Variants of a minibinder against YjbR

The binder covered a patch of YjbR, a protein from Thermomonosporaceae, formed by several loops, short stretches of strand and the end of a helix. A 91-residue minibinder, it faced this surface with its second and third helices.

Target sequence: MSDEKAALARTRIAYLESLGDELRNRGFAVRLTIPQGGPPSLHVVNPHASALAENILAESATGADGTWWFWWSWAERIAPADDLGEAADRVTRVLAATGEYSS

Starting binder sequence: SGEEIVEEFARELEKALNDFKEEVERGGVTPKLVEKYKHKFIQLLIKYKRKLKEAVKDERAAEEYIREAGDYFEKYIDKLDEVAEEAARRQ

Modelled complex:
Amino acid sequence: MSDEKAALARTRIAYLESLGDELRNRGFAVRLTIPQGGPPSLHVVNPHASALAENILAESATGADGTWWFWWSWAERIAPADDLGEAADRVTRVLAATGEYSS
Amino acid sequence: SGEEIVEEFARELEKALNDFKEEVERGGVTPKLVEKYKHKFIQLLIKYKRKLKEAVKDERAAEEYIREAGDYFEKYIDKLDEVAEEAARRQ
């Protein structure tokens, strides 16, 4: 039984839930998915542009108490997990279609 | 090679961006047009990520090429948004 493995799992979920709350506040539909064969991911959909949807991961190379990053499912960094504003801004850039345009 | 696949991806992104610019010039920018092309960029990235995983045997090397492809993707998202913002200011 590994306390480190349990701490990693709890911390990953906490970061993903925090980003999910921020993205939901920005108008995105979010769902935390915990697949059997992989790490938890945050599924994000623009409800006004449903073709714009992606999965986000949270990972640390330095253990549960170390530095965490949010990642796109294609293995690119988004932002440090403790900077929810930057993370949400970058997710919005990719998934938003409404910026400054009339709609 | 991995390098050639990334270069091909970048060319496909450039082509799609030019198509977007042409549509904007023809009919202005709308949220639906932006959605169309961001979706196309995402689909291109998914396709080329798969091509890299299949073509590059060394997992660590494949991950590095995928990161490079992601860098191009982010850059082109920025370019698309810039074009859209400029077009919106002119209307």
């Amino acid at each position: 039984m590994s306390d480190e493995k349990a701490a990693l799992a709890r911390t990953r979920i906490a970061y993903l839930e925090s980003l999910g709350d921020e993205l939901r506040n920005r108008g995105f539909a979010v769902r935390l998915t915990i697949p059997q064969g992989g790490p938890p991911s945050l599924h994000v959909v623009n409800p006004h542009a449903s073709a714009l949807a992606e999965n986000i991961l949270a990972e640390s190379a330095t253990g549960a108490d170390g530095t965490w990053w949010f990642w796109w499912s294609w293995a690119e960094r988004i932002a440090p997990a403790d900077d929810l504003g930057e993370a949400a801004d970058r997710v919005t850039r990719v998934l938003a279609a409404t910026g400054e345009y009339s709609s | 090679s991995g390098e050639e696949i990334v270069e091909e991806f970048a060319r496909e992104l450039e082509k799609a961006l030019n198509d977007f610019k042409e549509e904007v010039e023809r009919g202005g920018v709308t949220p639906k047009l932006v959605e169309k092309y961001k979706h196309k960029f995402i689909q291109l990235l998914i396709k080329y990520k798969r091509k890299l995983k299949e073509a590059v045997k060394d997992e660590r090397a494949a991950e590095e090429y995928i990161r490079e492809a992601g860098d191009y993707f982010e850059k082109y998202i920025d370019k698309l948004d810039e074009v859209a913002e400029e077009a919106a200011r002119r209307q």

All structures and outcomes here were computed, and none was measured. Each variant was compared with the parent sequence, meaning the best design up to that point, and every edit was to the binder.

1. Glu35 to Lys had a strongly negative predicted effect. In the second helix, the glutamate had rested against target Ala49, Ala51 and Leu52 and hydrogen-bonded to the Ala51 backbone. The lysine variant could not be placed reliably, perhaps because a positive charge suits the backbone amides of this loop poorly.

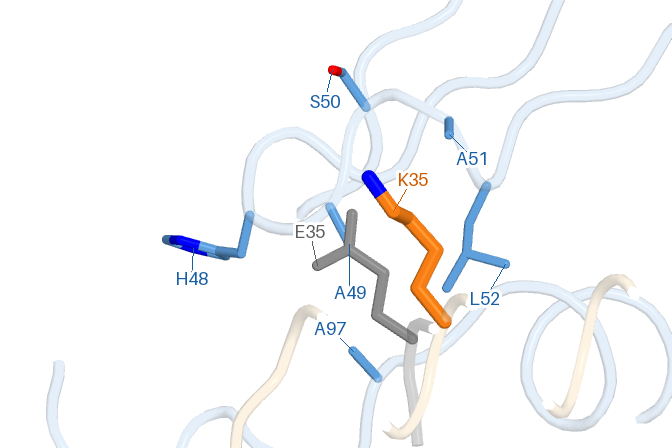
Glu35 to Lys beside target Ala49, Ala51 and Leu52, with the old side chain gray, the new one orange and target residues blue. These views use one predicted model apiece and draw its polar contacts as dashes; the discussion ignores those that don't recur across predictions.

2. Glu74 to Asp was disfavored by the calculation. From the third helix, the glutamate had made a hydrogen bond to target Trp72 and a salt bridge to Arg90, while lying near the like-charged Glu76. No dependable binding arrangement emerged; the shorter acid may have kept the repulsion while reaching its partners less well.

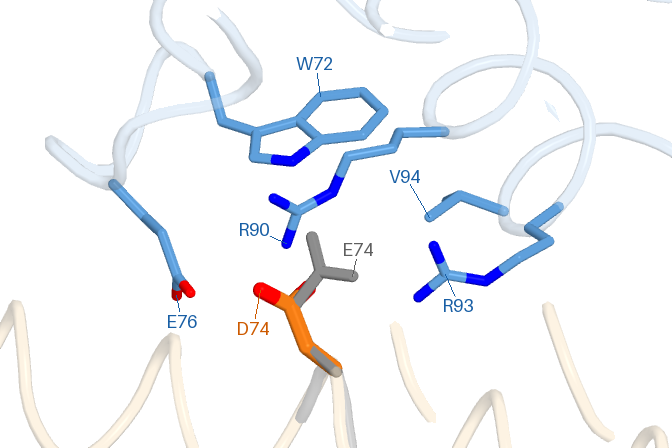
Glu74 to Asp, overlaid on the earlier pose, with target Trp72, Glu76 and Arg90.

3. Pro31 to Ser with Gly70 to Asn was much less likely to bind, by the model. The proline had lain against target Tyr101, and the glycine had grazed target Trp74 and Glu76. The variant's placement was uncertain, and the loss could not be assigned to either edit.

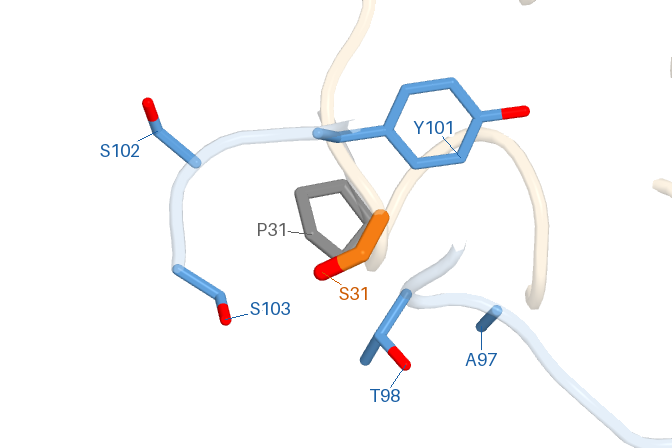
Pro31 to Ser, overlaid on the earlier pose, near target Ala97 and Tyr101.

4. Ile46 to Lys increased predicted affinity greatly. The isoleucine, in the second helix, had no consistent partner, whereas lysine formed a salt bridge with target Glu54. This pairing apparently outweighed the loss of the binder's hydrogen bond to target Trp72 and of binder Ala84's contact with target Tyr101. The variant became the parent sequence.

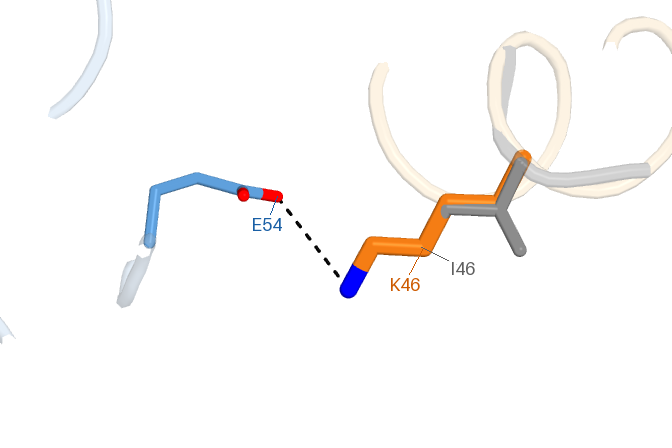
Ile46 to Lys with target Glu54.

5. Glu35 to Tyr left predicted affinity about the same and was not kept. Hydrogen bonds to the backbone of target Ser50 and Ala51 gave way to ring packing against His48, Ala49, Leu52, Ala96 and Ala97. Broader packing seemingly made up for them, so an acid was not essential here.

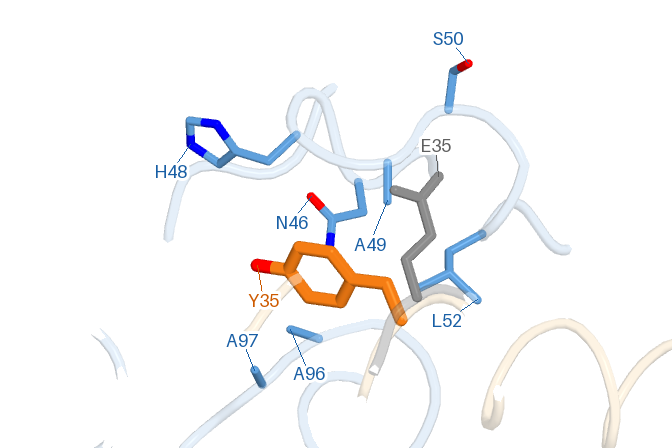
Glu35 to Tyr among target His48, Ala49, Leu52 and Ala96.

6. Lys38 to Trp was expected to give a far weaker binder. This second-helix lysine had leaned on target Leu52 and Ala96 and hydrogen-bonded to the backbone of Arg93 and Ala96, where a target helix ends. Exposed carbonyls at a helix end suit an ammonium group, which a bulky indole probably could not replace, and the model found no convincing complex.

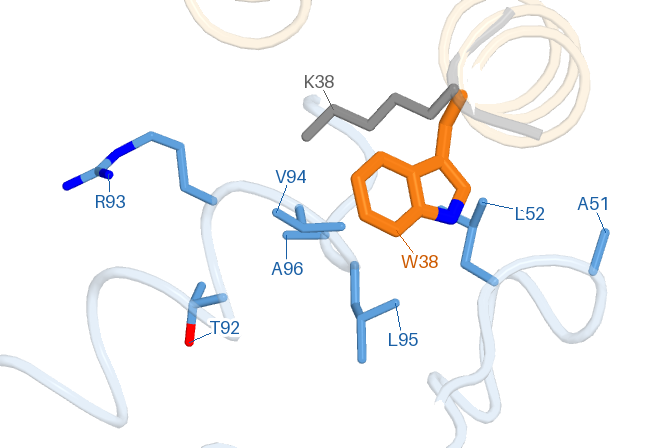
Lys38 to Trp, overlaid on the earlier pose, with target Leu52, Arg93 and Ala96.

7. His39 to Asn with Glu74 to Phe decreased predicted affinity. Asparagine still touched target Ala51, while phenylalanine exchanged salt bridges with target Arg90 and Arg93 for packing against Trp72 and Val94. Binder Ile77 also lost contact with target Arg93. Either edit could have been responsible.

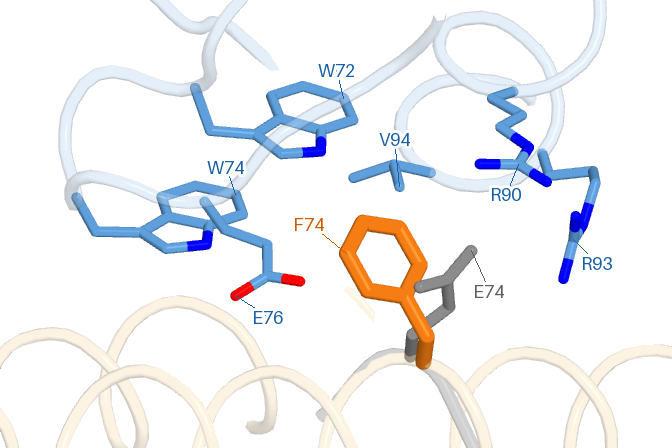
Glu74 to Phe with target Trp72, Arg90, Arg93 and Val94.

8. Lys38 to Arg was strongly disfavored by the calculation. Although the charge was preserved, the binder could no longer be positioned with confidence. The site at the backbone of target Arg93 and Ala96 therefore seemed to need the size and bonding geometry of lysine, whose tip is more compact than a flat guanidinium group.

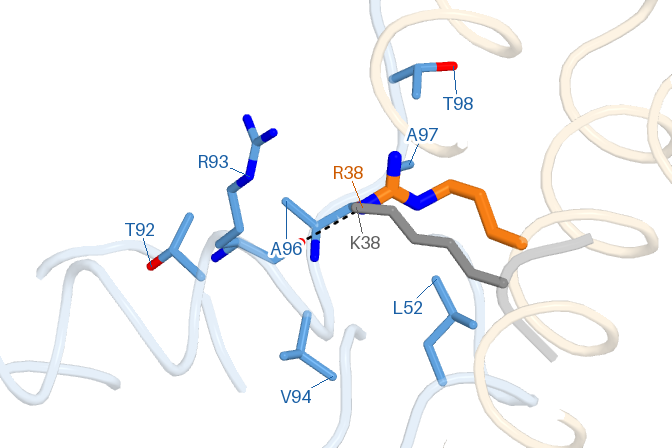
Lys38 to Arg near target Leu52, Arg93 and Ala96.

9. For Phe73 to Trp, the predicted effect was negative. Both rings reached from the third helix to target Trp74 and Val94, so the contacts did not explain the difference. The larger ring may simply have fitted less comfortably.

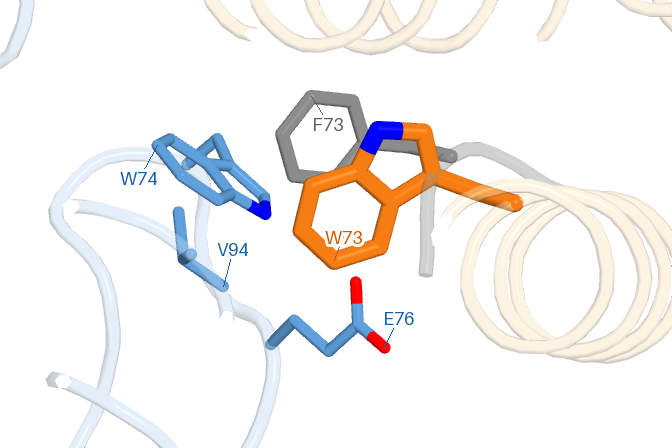
Phe73 to Trp beside target Trp74 and Val94.

10. His39 to Lys made the design less likely to bind, by the model. Lysine touched target Ala51, as histidine had, leaving no clear cause in the contacts. A preference for the ring would fit both this result and the earlier asparagine variant, though that one carried a second edit.

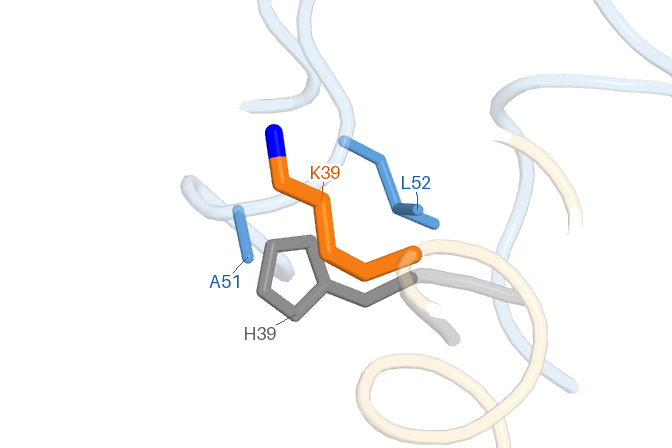
His39 to Lys with target Ala51 and Leu52.

11. Lys38 to Ala with Asp71 to Glu sharply decreased predicted affinity. Alanine could not supply lysine's hydrogen bonds to the target backbone, and the other edit retained a negative charge that had sat near target Glu76. No reliable complex was obtained. Given the single edits at position 38, losing lysine was the likelier cause, although this pair did not isolate it.

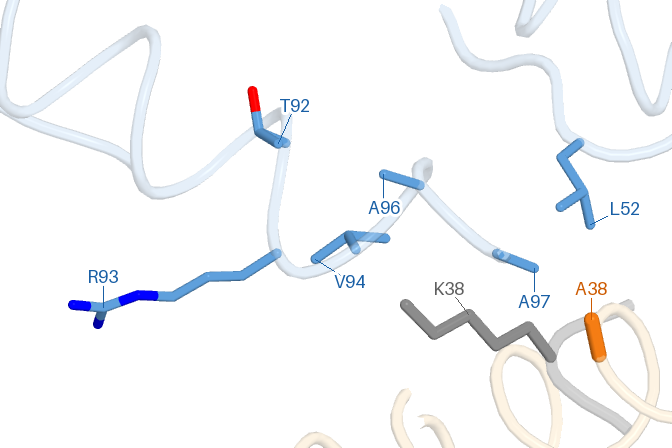
Lys38 to Ala with target Leu52, Arg93 and Ala96.

12. Pro31 to Asp with Lys38 to Ala was expected to be a much weaker binder. In the parent sequence the proline touched target Gly99, and the lysine engaged the end of the target helix. The binding mode became uncertain, as with every replacement of Lys38, but a contribution from position 31 could not be excluded.

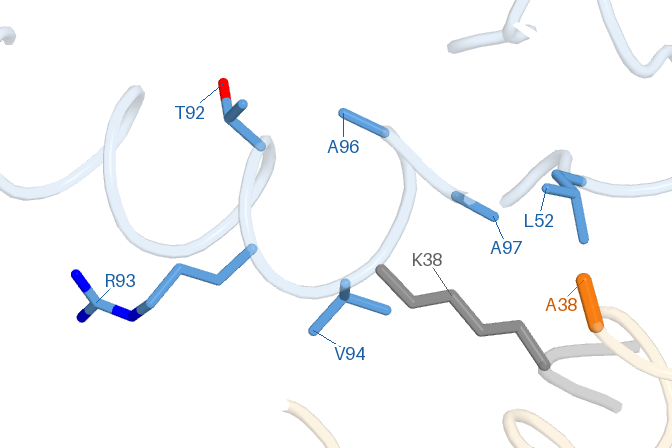
Lys38 to Ala beside target Arg93, Val94 and Ala96.

13. Ile77 to Thr had a negative predicted effect. The third-helix isoleucine had rested on target Arg93, which threonine only brushed. A smaller, more polar side chain probably covered the aliphatic stem of the arginine less well.

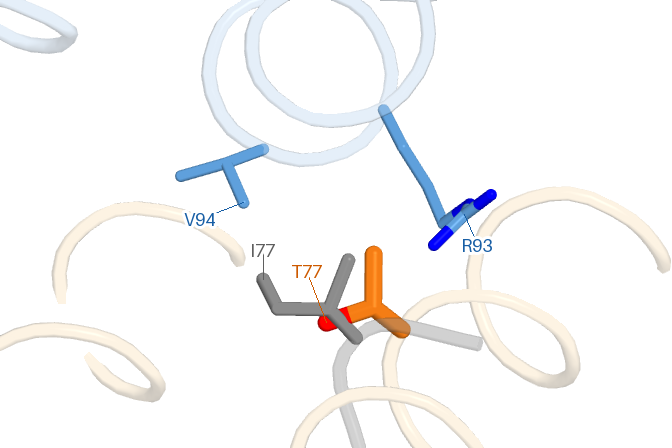
Ile77 to Thr with target Arg93 and Val94.

14. Glu74 to Arg was roughly neutral in the calculation, and the parent sequence stayed. The binder gave up this position's salt bridges to target Arg90 and Arg93, but turned its repulsion with target Glu76 into a salt bridge. On a patch bearing both charges, those changes plausibly cancelled.

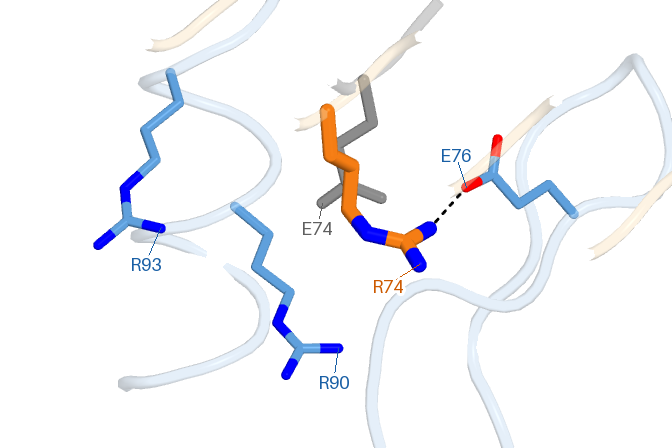
Glu74 to Arg among target Glu76, Arg90 and Arg93.

15. Asp81 to Asn was favored by the calculation and carried forward. The third-helix aspartate had scarcely reached target Arg93, whereas asparagine hydrogen-bonded to its backbone and contacted target Tyr101. An amide can donate a hydrogen bond where a carboxylate cannot, which may explain the gain. Binder Lys38 also picked up target Val94, and binder Ile77 shifted onto that residue from Arg93.

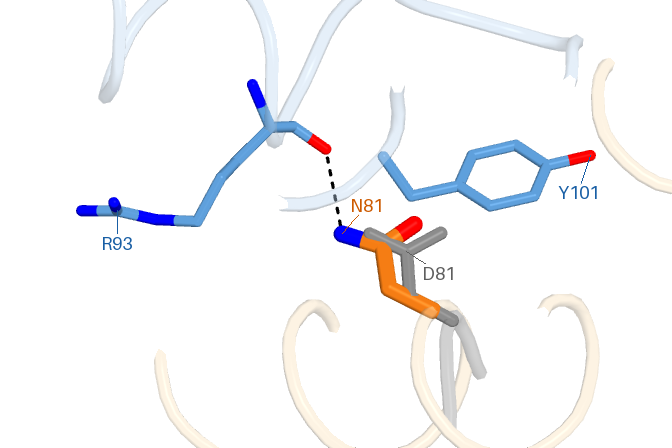
Asp81 to Asn with target Arg93 and Tyr101.

16. Leu45 to Met with Lys49 to Ala increased predicted affinity, and both edits entered the parent sequence. The two original second-helix residues had lain against target Trp74; methionine kept that contact, while alanine largely withdrew. Binder Ile42 now met target Trp74 and Val94, binder Ile66 met target Ala75, and binder Asp71 no longer sat close to target Glu76. The pair may have let the helices settle better around the tryptophan, but neither edit could be credited alone.

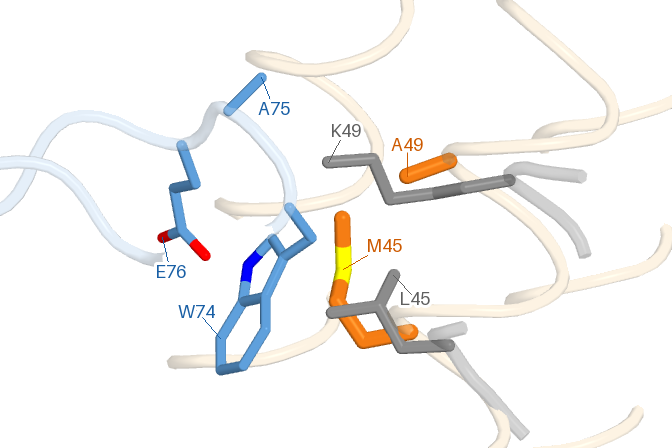
Leu45 to Met and Lys49 to Ala near target Trp74, Ala75 and Glu76.

17. Lys53 to Ala made the design far less likely to bind, by the model. The second-helix lysine had only skimmed target Trp74 and Ala75. Alanine made no lasting contact, and the binder adopted a different pose. So faint an original contact did not explain so large a loss.

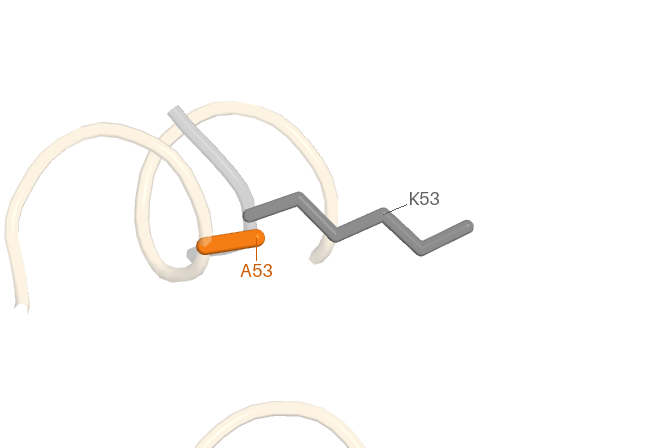
Lys53 to Ala, with the old binder overlaid on the new pose and no target residue near enough to draw.

18. Glu74 to Asn brought no appreciable change in predicted affinity and was not adopted. A hydrogen bond to target Glu76 replaced the like-charge contact, while binder Ile66 lost touch with target Ala75, possibly offsetting any benefit.

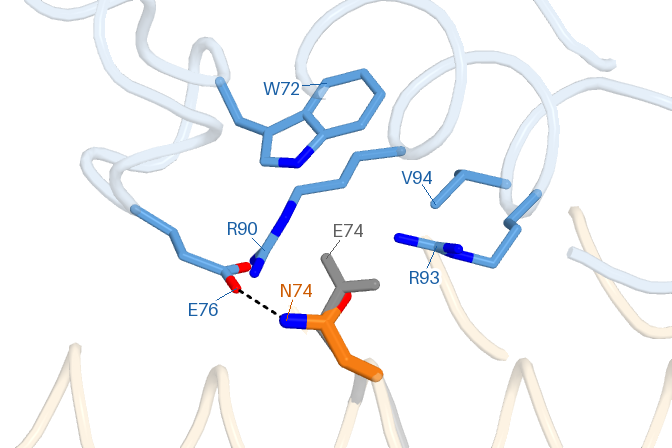
Glu74 to Asn with target Trp72, Glu76 and Arg93.

The best design was variant 16, which carried Ile46 to Lys, Asp81 to Asn, Leu45 to Met and Lys49 to Ala. Its interface was modelled with confidence, and it was expected to be a far stronger binder than the start.

Final binder sequence: SGEEIVEEFARELEKALNDFKEEVERGGVTPKLVEKYKHKFIQLMKKYARKLKEAVKDERAAEEYIREAGDYFEKYIDKLNEVAEEAARRQ

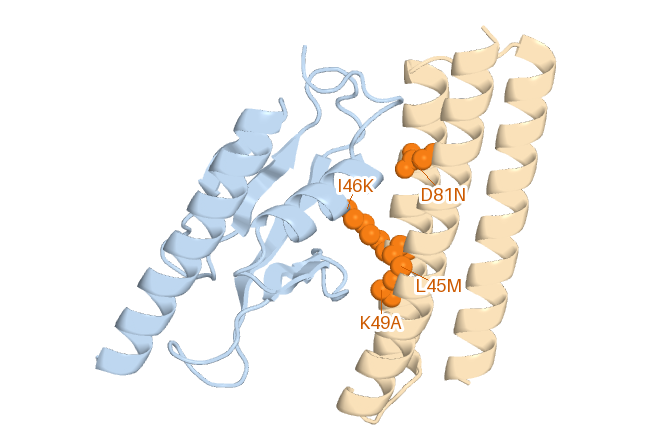
The final complex, with the target pale blue, the binder pale orange and side chains that differ from the start as orange spheres.

The predictions favored a binder with a hydrophobic center and well-placed polar groups around it. Binder Ile42, Met45, Phe73 and Ile77 together covered target Trp74, Val94 and Arg93, with methionine at 45 favored in combination with alanine at 49. Among the binder's polar positions, the model preferred lysine at 38 for the backbone at the end of the target helix, lysine at 46 for target Glu54, and asparagine at 81 for the backbone of target Arg93. Position 35 accepted either hydrogen-bonding glutamate or packing tyrosine, and position 74 accepted glutamate, arginine or asparagine.

The changes to avoid most, by the calculation, were replacing Lys38, even with arginine, putting lysine at 35 and trimming Lys53 to alanine. Aspartate at 74, tryptophan at 73, lysine at 39 and threonine at 77 carried smaller but clear predicted costs. Keeping binder Pro31 also looked prudent, although it was only ever changed alongside another residue.